The target is the flagellar assembly factor FliW.

Target sequence: MDSEVNTNEILSDGNKSVLHFPRGLYGFENHTDFILSESEYKPFMWLQSASEKSLSFLTVDPFLFFPDYELDVDDESIKDIGVKDASDVLVISIVTLSSKDNYTHITANLQGPLIINKNNKKGMQIVLPDPRWSTKHDLLQKNDSRSRTC

Starting binder: MKLIYDGSDEELRKYVEEKREEILKKIEEKVLKKRKEFLEKYPNAKELLDKFGGVLTPLLDDDDDVYVVFHFADDDGEYEAYIDENGNLIIEKR

A model of the two together, with the target as the first chain:
């Protein structure tokens, strides 16, 4: 069943939403409560640990940048957050910013998206097996029809 | 369960298509400024950032201070760097 995703609904009640990730995020499993809020960089959002101010992630609805993105999510995997229907789901991706030699790479982690149940505000990070989706999808590059000729 | 783009928020998606480079340029400018401010406060991070490249995520709070989380990966695994409650830069392997 194809389904719909809408990121604006979770923030409509006051510019912030408190989210609970029972298993945390990969690499941050001991941080389970986060605050999702608007950033000054529309359409990006901040996901900040409720217990550790120094832990925050820049996030974005990946469908805004990659309309061909699709997730085949195992229903058993997301049972822990009570998802019953795809319309309950908000998808966000962590944005990775790295600076090396004064050159910034701004990418989205499409392999490891966050799945959030809008009804109970519980979420989890999953790993997608589809090789089309990597951890560092370039947000600047939309499509490169001239990338290779041979 | 399959999740795909449903066509909602088409105005926001068109905004992103039209403004993609401008939005990302503003983010880049903020990140570079915050990186400079971070290294002024924690100069011991410079060697690590130069070595690993790292992810520098700008953080904002009530005081508009920079809080930065670094996520590093190499052949042995992932690393993170953060500022603890005492103001020390902590680096941990994941």
């Amino acid at each position: 069943m194809d389904s719909e995703v809408n990121t604006n609904e979770i923030l409509s009640d006051g510019n912030k939403s408190v989210l609970h990730f029972p298993r945390g995020l990969y690499g941050f499993e001991n941080h389970t409560d986060f605050i999702l809020s608007e950033s000054e960089y529309k359409p990006f959002m901040w996901l900040q640990s409720a217990s550790e101010k120094s832990l925050s992630f820049l996030t974005v609805d990946p469908f805004l940048f990659f309309p061909d993105y699709e997730l085949d999510v195992d229903d058993e995997s997301i049972k822990d957050i009570g998802v019953k229907d795809a319309s309950d789901v908000l998808v966000i991706s962590i944005v990775t910013l790295s600076s090396k030699d004064n050159y910034t790479h701004i990418t989205a982690n499409l392999q490891g998206p966050l799945i959030i149940n809008k009804n109970n505000k519980k979420g989890m990070q999953i790993v997608l097996p589809d090789p089309r989706w990597s951890t560092k999808h370039d947000l600047l590059q939309k499509n490169d029809s001239r990338s290779r000729t041979c | 369960m399959k999740l795909i783009y449903d066509g909602s928020d088409e105005e926001l998606r068109k905004y992103v298509e039209e403004k993609r480079e401008e939005i990302l340029k503003k983010i880049e400018e903020k990140v570079l400024k915050k990186r400079k401010e971070f290294l002024e406060k924690y100069p011991n991070a410079k060697e690590l950032l130069d070595k690993f490249g790292g992810v520098l995520t700008p953080l904002l709070d009530d005081d508009d201070d920079v809080y930065v989380v670094f996520h590093f990966a190499d052949d042995d695994g992932e690393y993170e760097a953060y500022i603890d409650e005492n103001g020390n830069l902590i680096i941990e392997k994941r």

All structures and binding outcomes here are predictions from a modeled interface, not measurements.

## Trial 1: V16R

V16R scores far below the starting binder, which serves as the reference until a design outscores it. In the binder's first helix, V16 nestles against target P43, L64 and F65. The mutant cannot be placed reliably, but a long, charged side chain probably suits this nonpolar patch poorly.

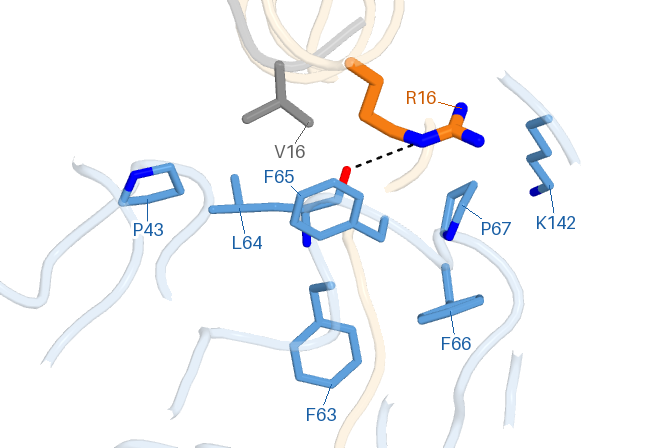
V16R, with the old side chain gray, the new one orange, and nearby target residues, including P43, L64 and F65, blue. Only one of the repeated predictions is pictured each time, with dashes for its possible hydrogen bonds; the description keeps to bonds found in a majority of the models.

## Trial 2: I27N

With I27N, computed binding goes down sharply. Farther along the same helix, I27 lies against target Y41, F44 and L58. No dependable pose emerges for the mutant; polar asparagine is likely a poor partner for these hydrophobic groups.

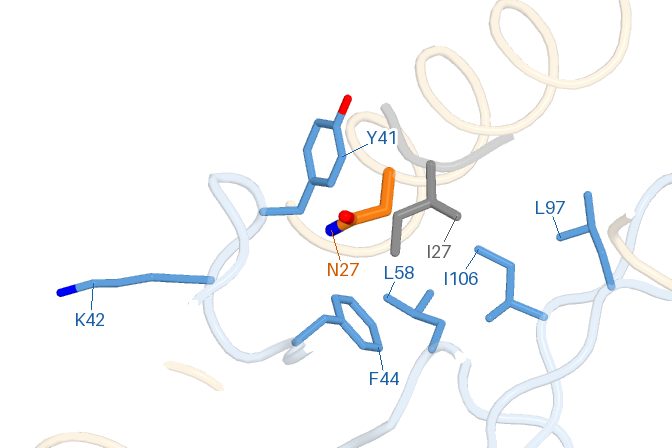
I27N beside target Y41, F44 and L58.

## Trial 3: K2V, L12A and E17V

Together, K2V, L12A and E17V score below the reference. Originally, binder K2 forms a salt bridge with target E70, L12 meets target K42, P43 and L64, and E17 grazes target K142. Losing a charge pair and nonpolar bulk could both hurt, but the mutant's placement is uncertain and no single mutation can be blamed.

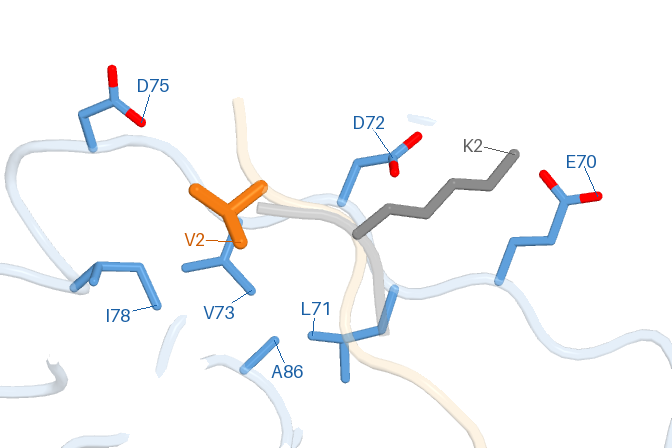
K2V near target E70, L71 and D72.

## Trial 4: K26F

Computed binding goes down with K26F. The first-helix lysine rests against target Y41. Phenylalanine could in principle pair with that ring, but without a reliable pose, the contacts cannot explain the decline.

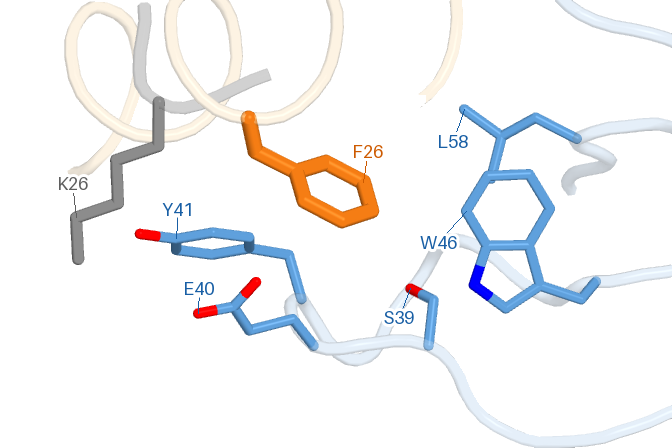
K26F near target E40, Y41 and W46.

## Trial 5: R13S

R13S scores about level with the reference and is not kept. Arginine in the first helix leans on target L64, which serine only brushes. As the binder shifts, its I27 gains target I106 and its R20 loses target K142, changes that may offset each other.

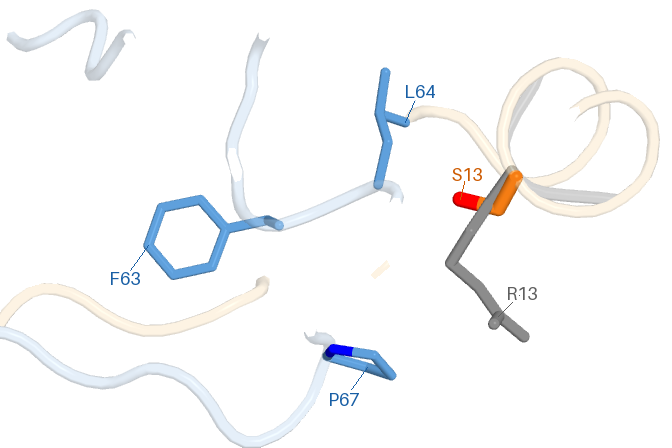
R13S beside target F63, L64 and P67.

## Trial 6: D61Q

D61Q scores far above the reference and replaces it. In the binder's third helix, aspartate only skims target K53, whereas glutamine packs against target W46 and hydrogen-bonds to S56. Its longer, neutral side chain plausibly lies more comfortably beside an aromatic ring while reaching a polar partner.

The binder also shifts, which may contribute. Its R20 gains a hydrogen bond to the backbone of target F65, and its I27 and L32 reach target I106 and N102, respectively, although packing by binder K2, K30 and V31 is lost.

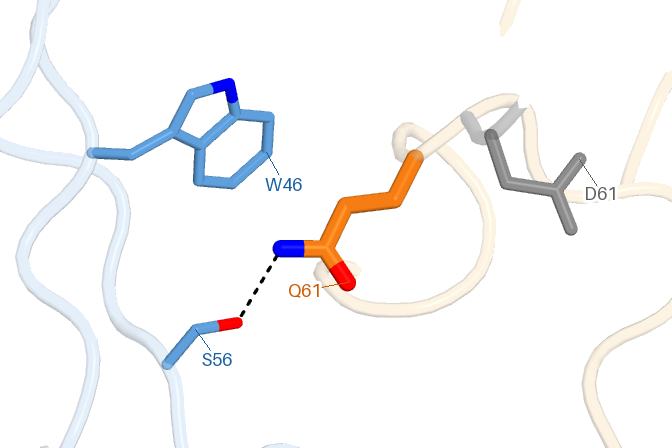
D61Q with target W46 and S56, the old binder overlaid on the new pose.

## Trial 7: V16I

V16I leaves computed binding essentially unchanged from the new reference, so valine stays. Isoleucine meets the same target P43, L64 and F65, suggesting that the patch tolerates a slightly larger branched side chain without rewarding it.

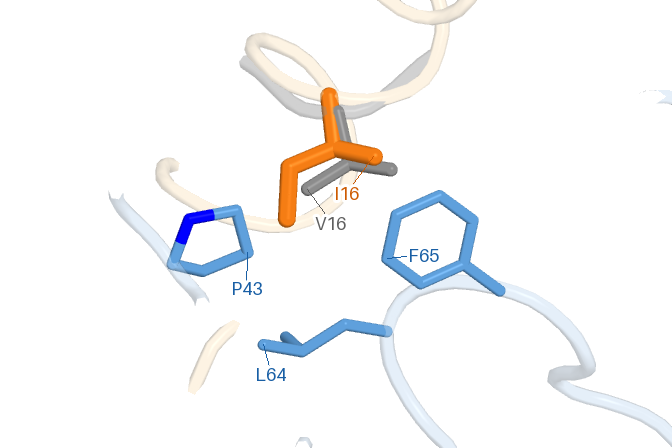
V16I beside target P43, L64 and F65.

## Trial 8: V16F

V16F sends computed binding steeply down. The mutant has no trustworthy pose to compare with valine's fit against target P43, L64 and F65. Taken with arginine and isoleucine, the result suggests that this position needs compactness as well as hydrophobicity.

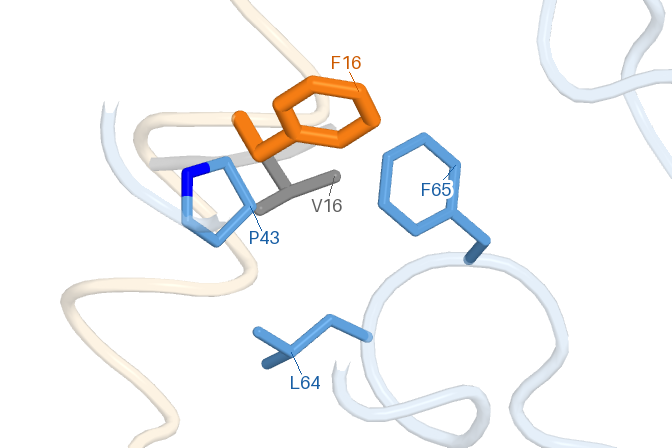
V16F beside target P43, L64 and F65.

## Trial 9: L32I

L32I scores about the same as the reference and is set aside. Leucine in the first helix contacts target N102, while isoleucine only grazes N102 and T104. Binder K26 also gains a salt bridge to target E40. The exact branching at position 32 seems to matter little.

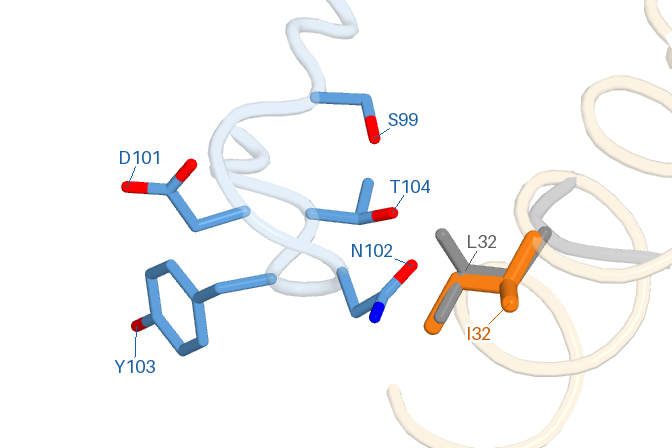
L32I near target N102, Y103 and T104.

## Trial 10: R35V

R35V scores far below the reference. This first-helix arginine only lightly touches target S99 and D101, and valine makes no lasting contact. Elsewhere, binder E28 and L32 lose target T104 and N102, and binder K30 loses its hydrogen bond to target Y41. Arginine may help seat this stretch of helix, though its own faint contacts hardly explain so large a drop.

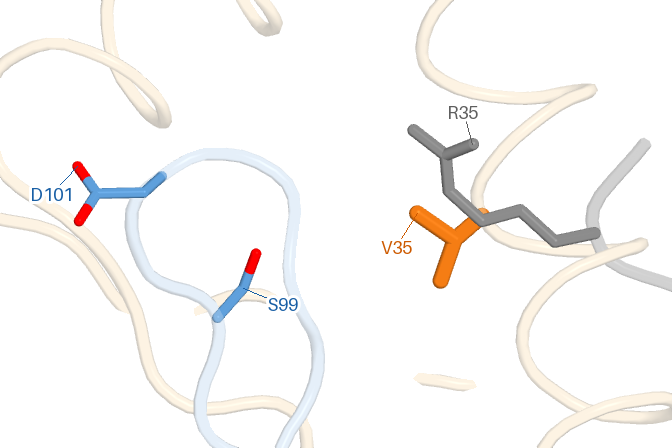
R35V near target S99 and D101.

## Trial 11: L24A

Computed binding goes far down with L24A. From the first helix, leucine reaches target F44, I106, L139 and L140. Alanine retains only L140, which binder E21 no longer touches. The small methyl group probably leaves a hydrophobic hollow unfilled.

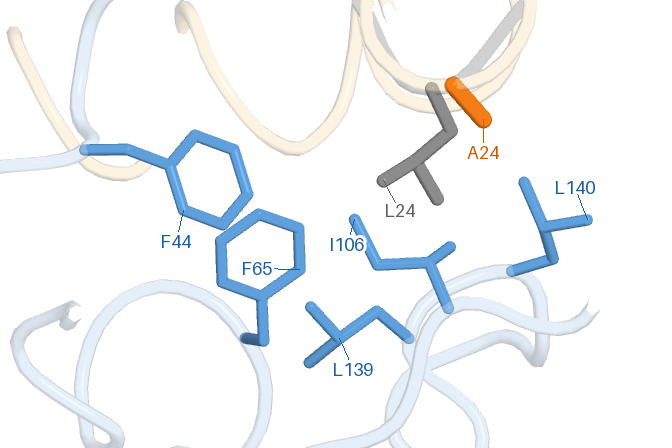
L24A among target F44, F65, I106, L139 and L140.

## Trial 12: D6N, P58S and V66E

The combination of D6N, P58S and V66E scores above the reference, and all three are carried forward. Binder loop positions 6 and 66 have no persistent target contact before or after, while position 58, in the third helix, goes from none to brushing target S54.

The benefit may be indirect. Binder K2 and V31 gain packing against target E70 and T104, and binder D62 no longer sits near the like-charged target E40, though some other packing is lost. No mutation can be credited individually.

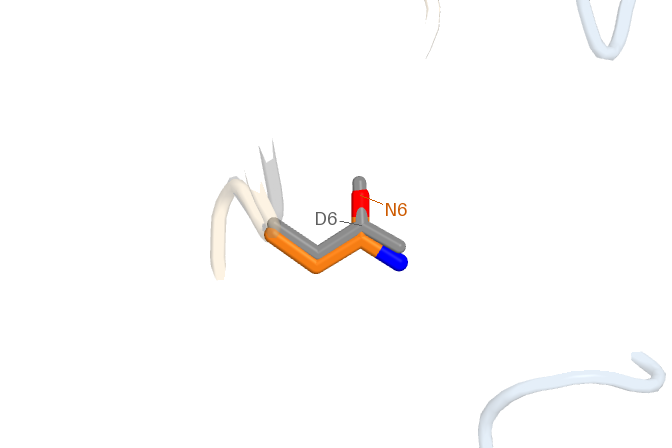
D6N, with no target residue near enough to draw.

## Trial 13: L3V

L3V scores below the updated reference. In the binder's first strand, L3 forms a backbone hydrogen bond with target L71 and packs against L71, A86 and V89. Valine keeps both interactions with L71 but trades A86 and V89 for target F63, and binder K2 loses its packing against target E70. Shorter reach is a likely cause.

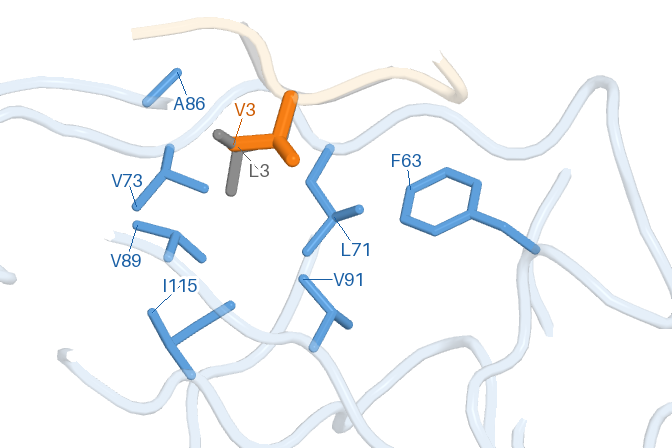
L3V among target F63, L71, A86 and V89.

## Trial 14: L3M, I4V and S8N

With L3M, I4V and S8N, computed binding holds about steady, and the reference stands. Methionine preserves the backbone bond and packing with target L71 and still reaches V89, though not A86. In the following binder loop, position 4 keeps target E70 and position 8 remains marginal, near target N6. This fits a preference for length at position 3, although L3M is not tested alone.

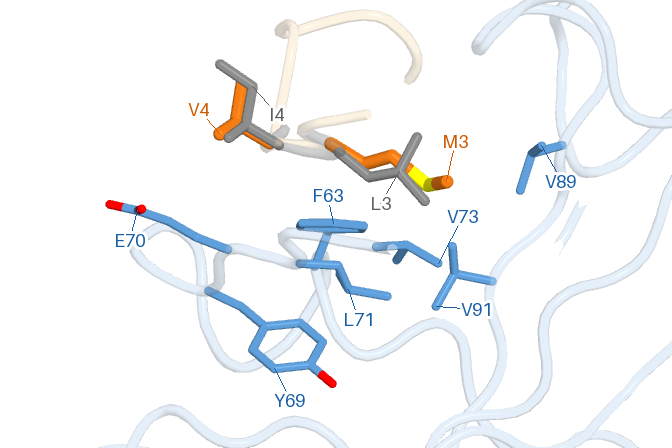
L3M and I4V near target E70, L71 and V89.

## Trial 15: K30E, Q61E and H71I

Combining K30E, Q61E and H71I drives computed binding far down. In a shifted pose, binder position 30 exchanges its salt bridge with target E40 for a like-charge encounter. Binder E61 gives up glutamine's contacts with target W46 and S56. In the binder's second strand, I71 loses histidine's packing against target F28, E52, S54 and L55. Any of these could contribute.

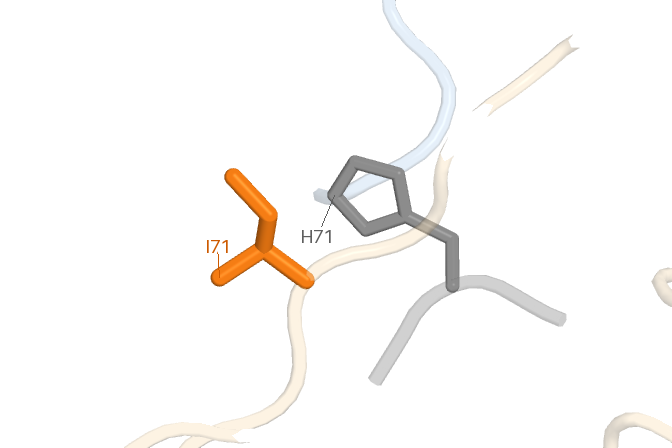
H71I, the old binder overlaid on the new pose, with no target residue near enough to draw.

## Trial 16: K30E

K30E alone also scores far below the reference. The first-helix lysine pairs with target E40 and hydrogen-bonds to Y41. As the binder shifts, glutamate finds new packing and hydrogen bonds to target W46 and the E40 backbone, but puts negative charge beside E40. Replacing attraction with repulsion probably outweighs those gains. This mutation suffices for a large drop, leaving the separate effects of Q61E and H71I unknown.

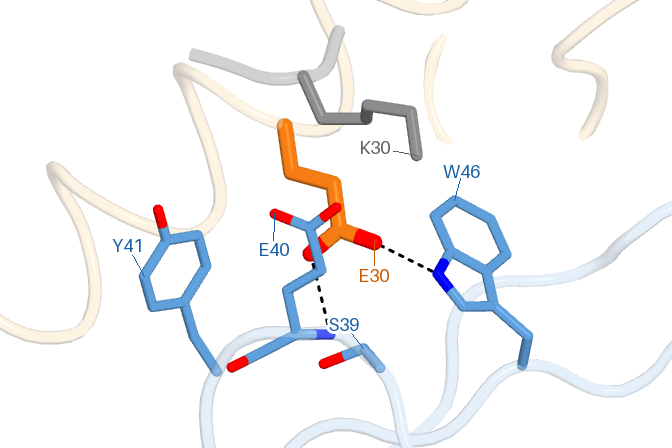
K30E with target E40, Y41 and W46, the old binder overlaid on the new pose.

## What the predictions favor

The best design comes from trial 12. It carries D6N, P58S, D61Q and V66E, and scores far above the start.

Final binder: MKLIYNGSDEELRKYVEEKREEILKKIEEKVLKKRKEFLEKYPNAKELLDKFGGVLTSLLQDDDDEYVVFHFADDDGEYEAYIDENGNLIIEKR

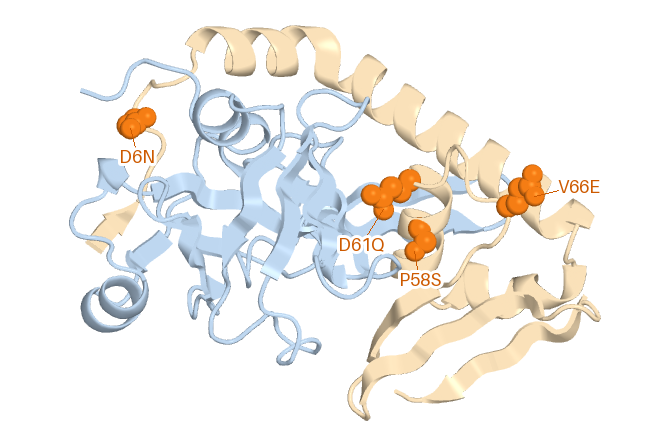
The final complex, with the target pale blue, the binder pale orange and side chains that differ from the start as orange spheres.

The predictions favor a first helix with a well-fitted hydrophobic face: compact valine or isoleucine at 16 for target P43, L64 and F65, and leucine at 24 and isoleucine at 27 around target F44 and I106. They also favor keeping the binder's basic residues K26, R35 and K30, the last opposite target E40.

In the binder's first strand, position 3 pairs with the backbone of target L71 and appears to want a nonpolar side chain long enough to reach target V89. In the third helix, glutamine at 61, meeting target W46 and S56, gives the clearest gain in predicted binding.

The changes to avoid, by these predictions, are arginine or an aromatic ring at 16, shorter side chains at 3 or 24, a small polar residue at 27, hydrophobic replacements at 26 or 35, and negative charge at 30.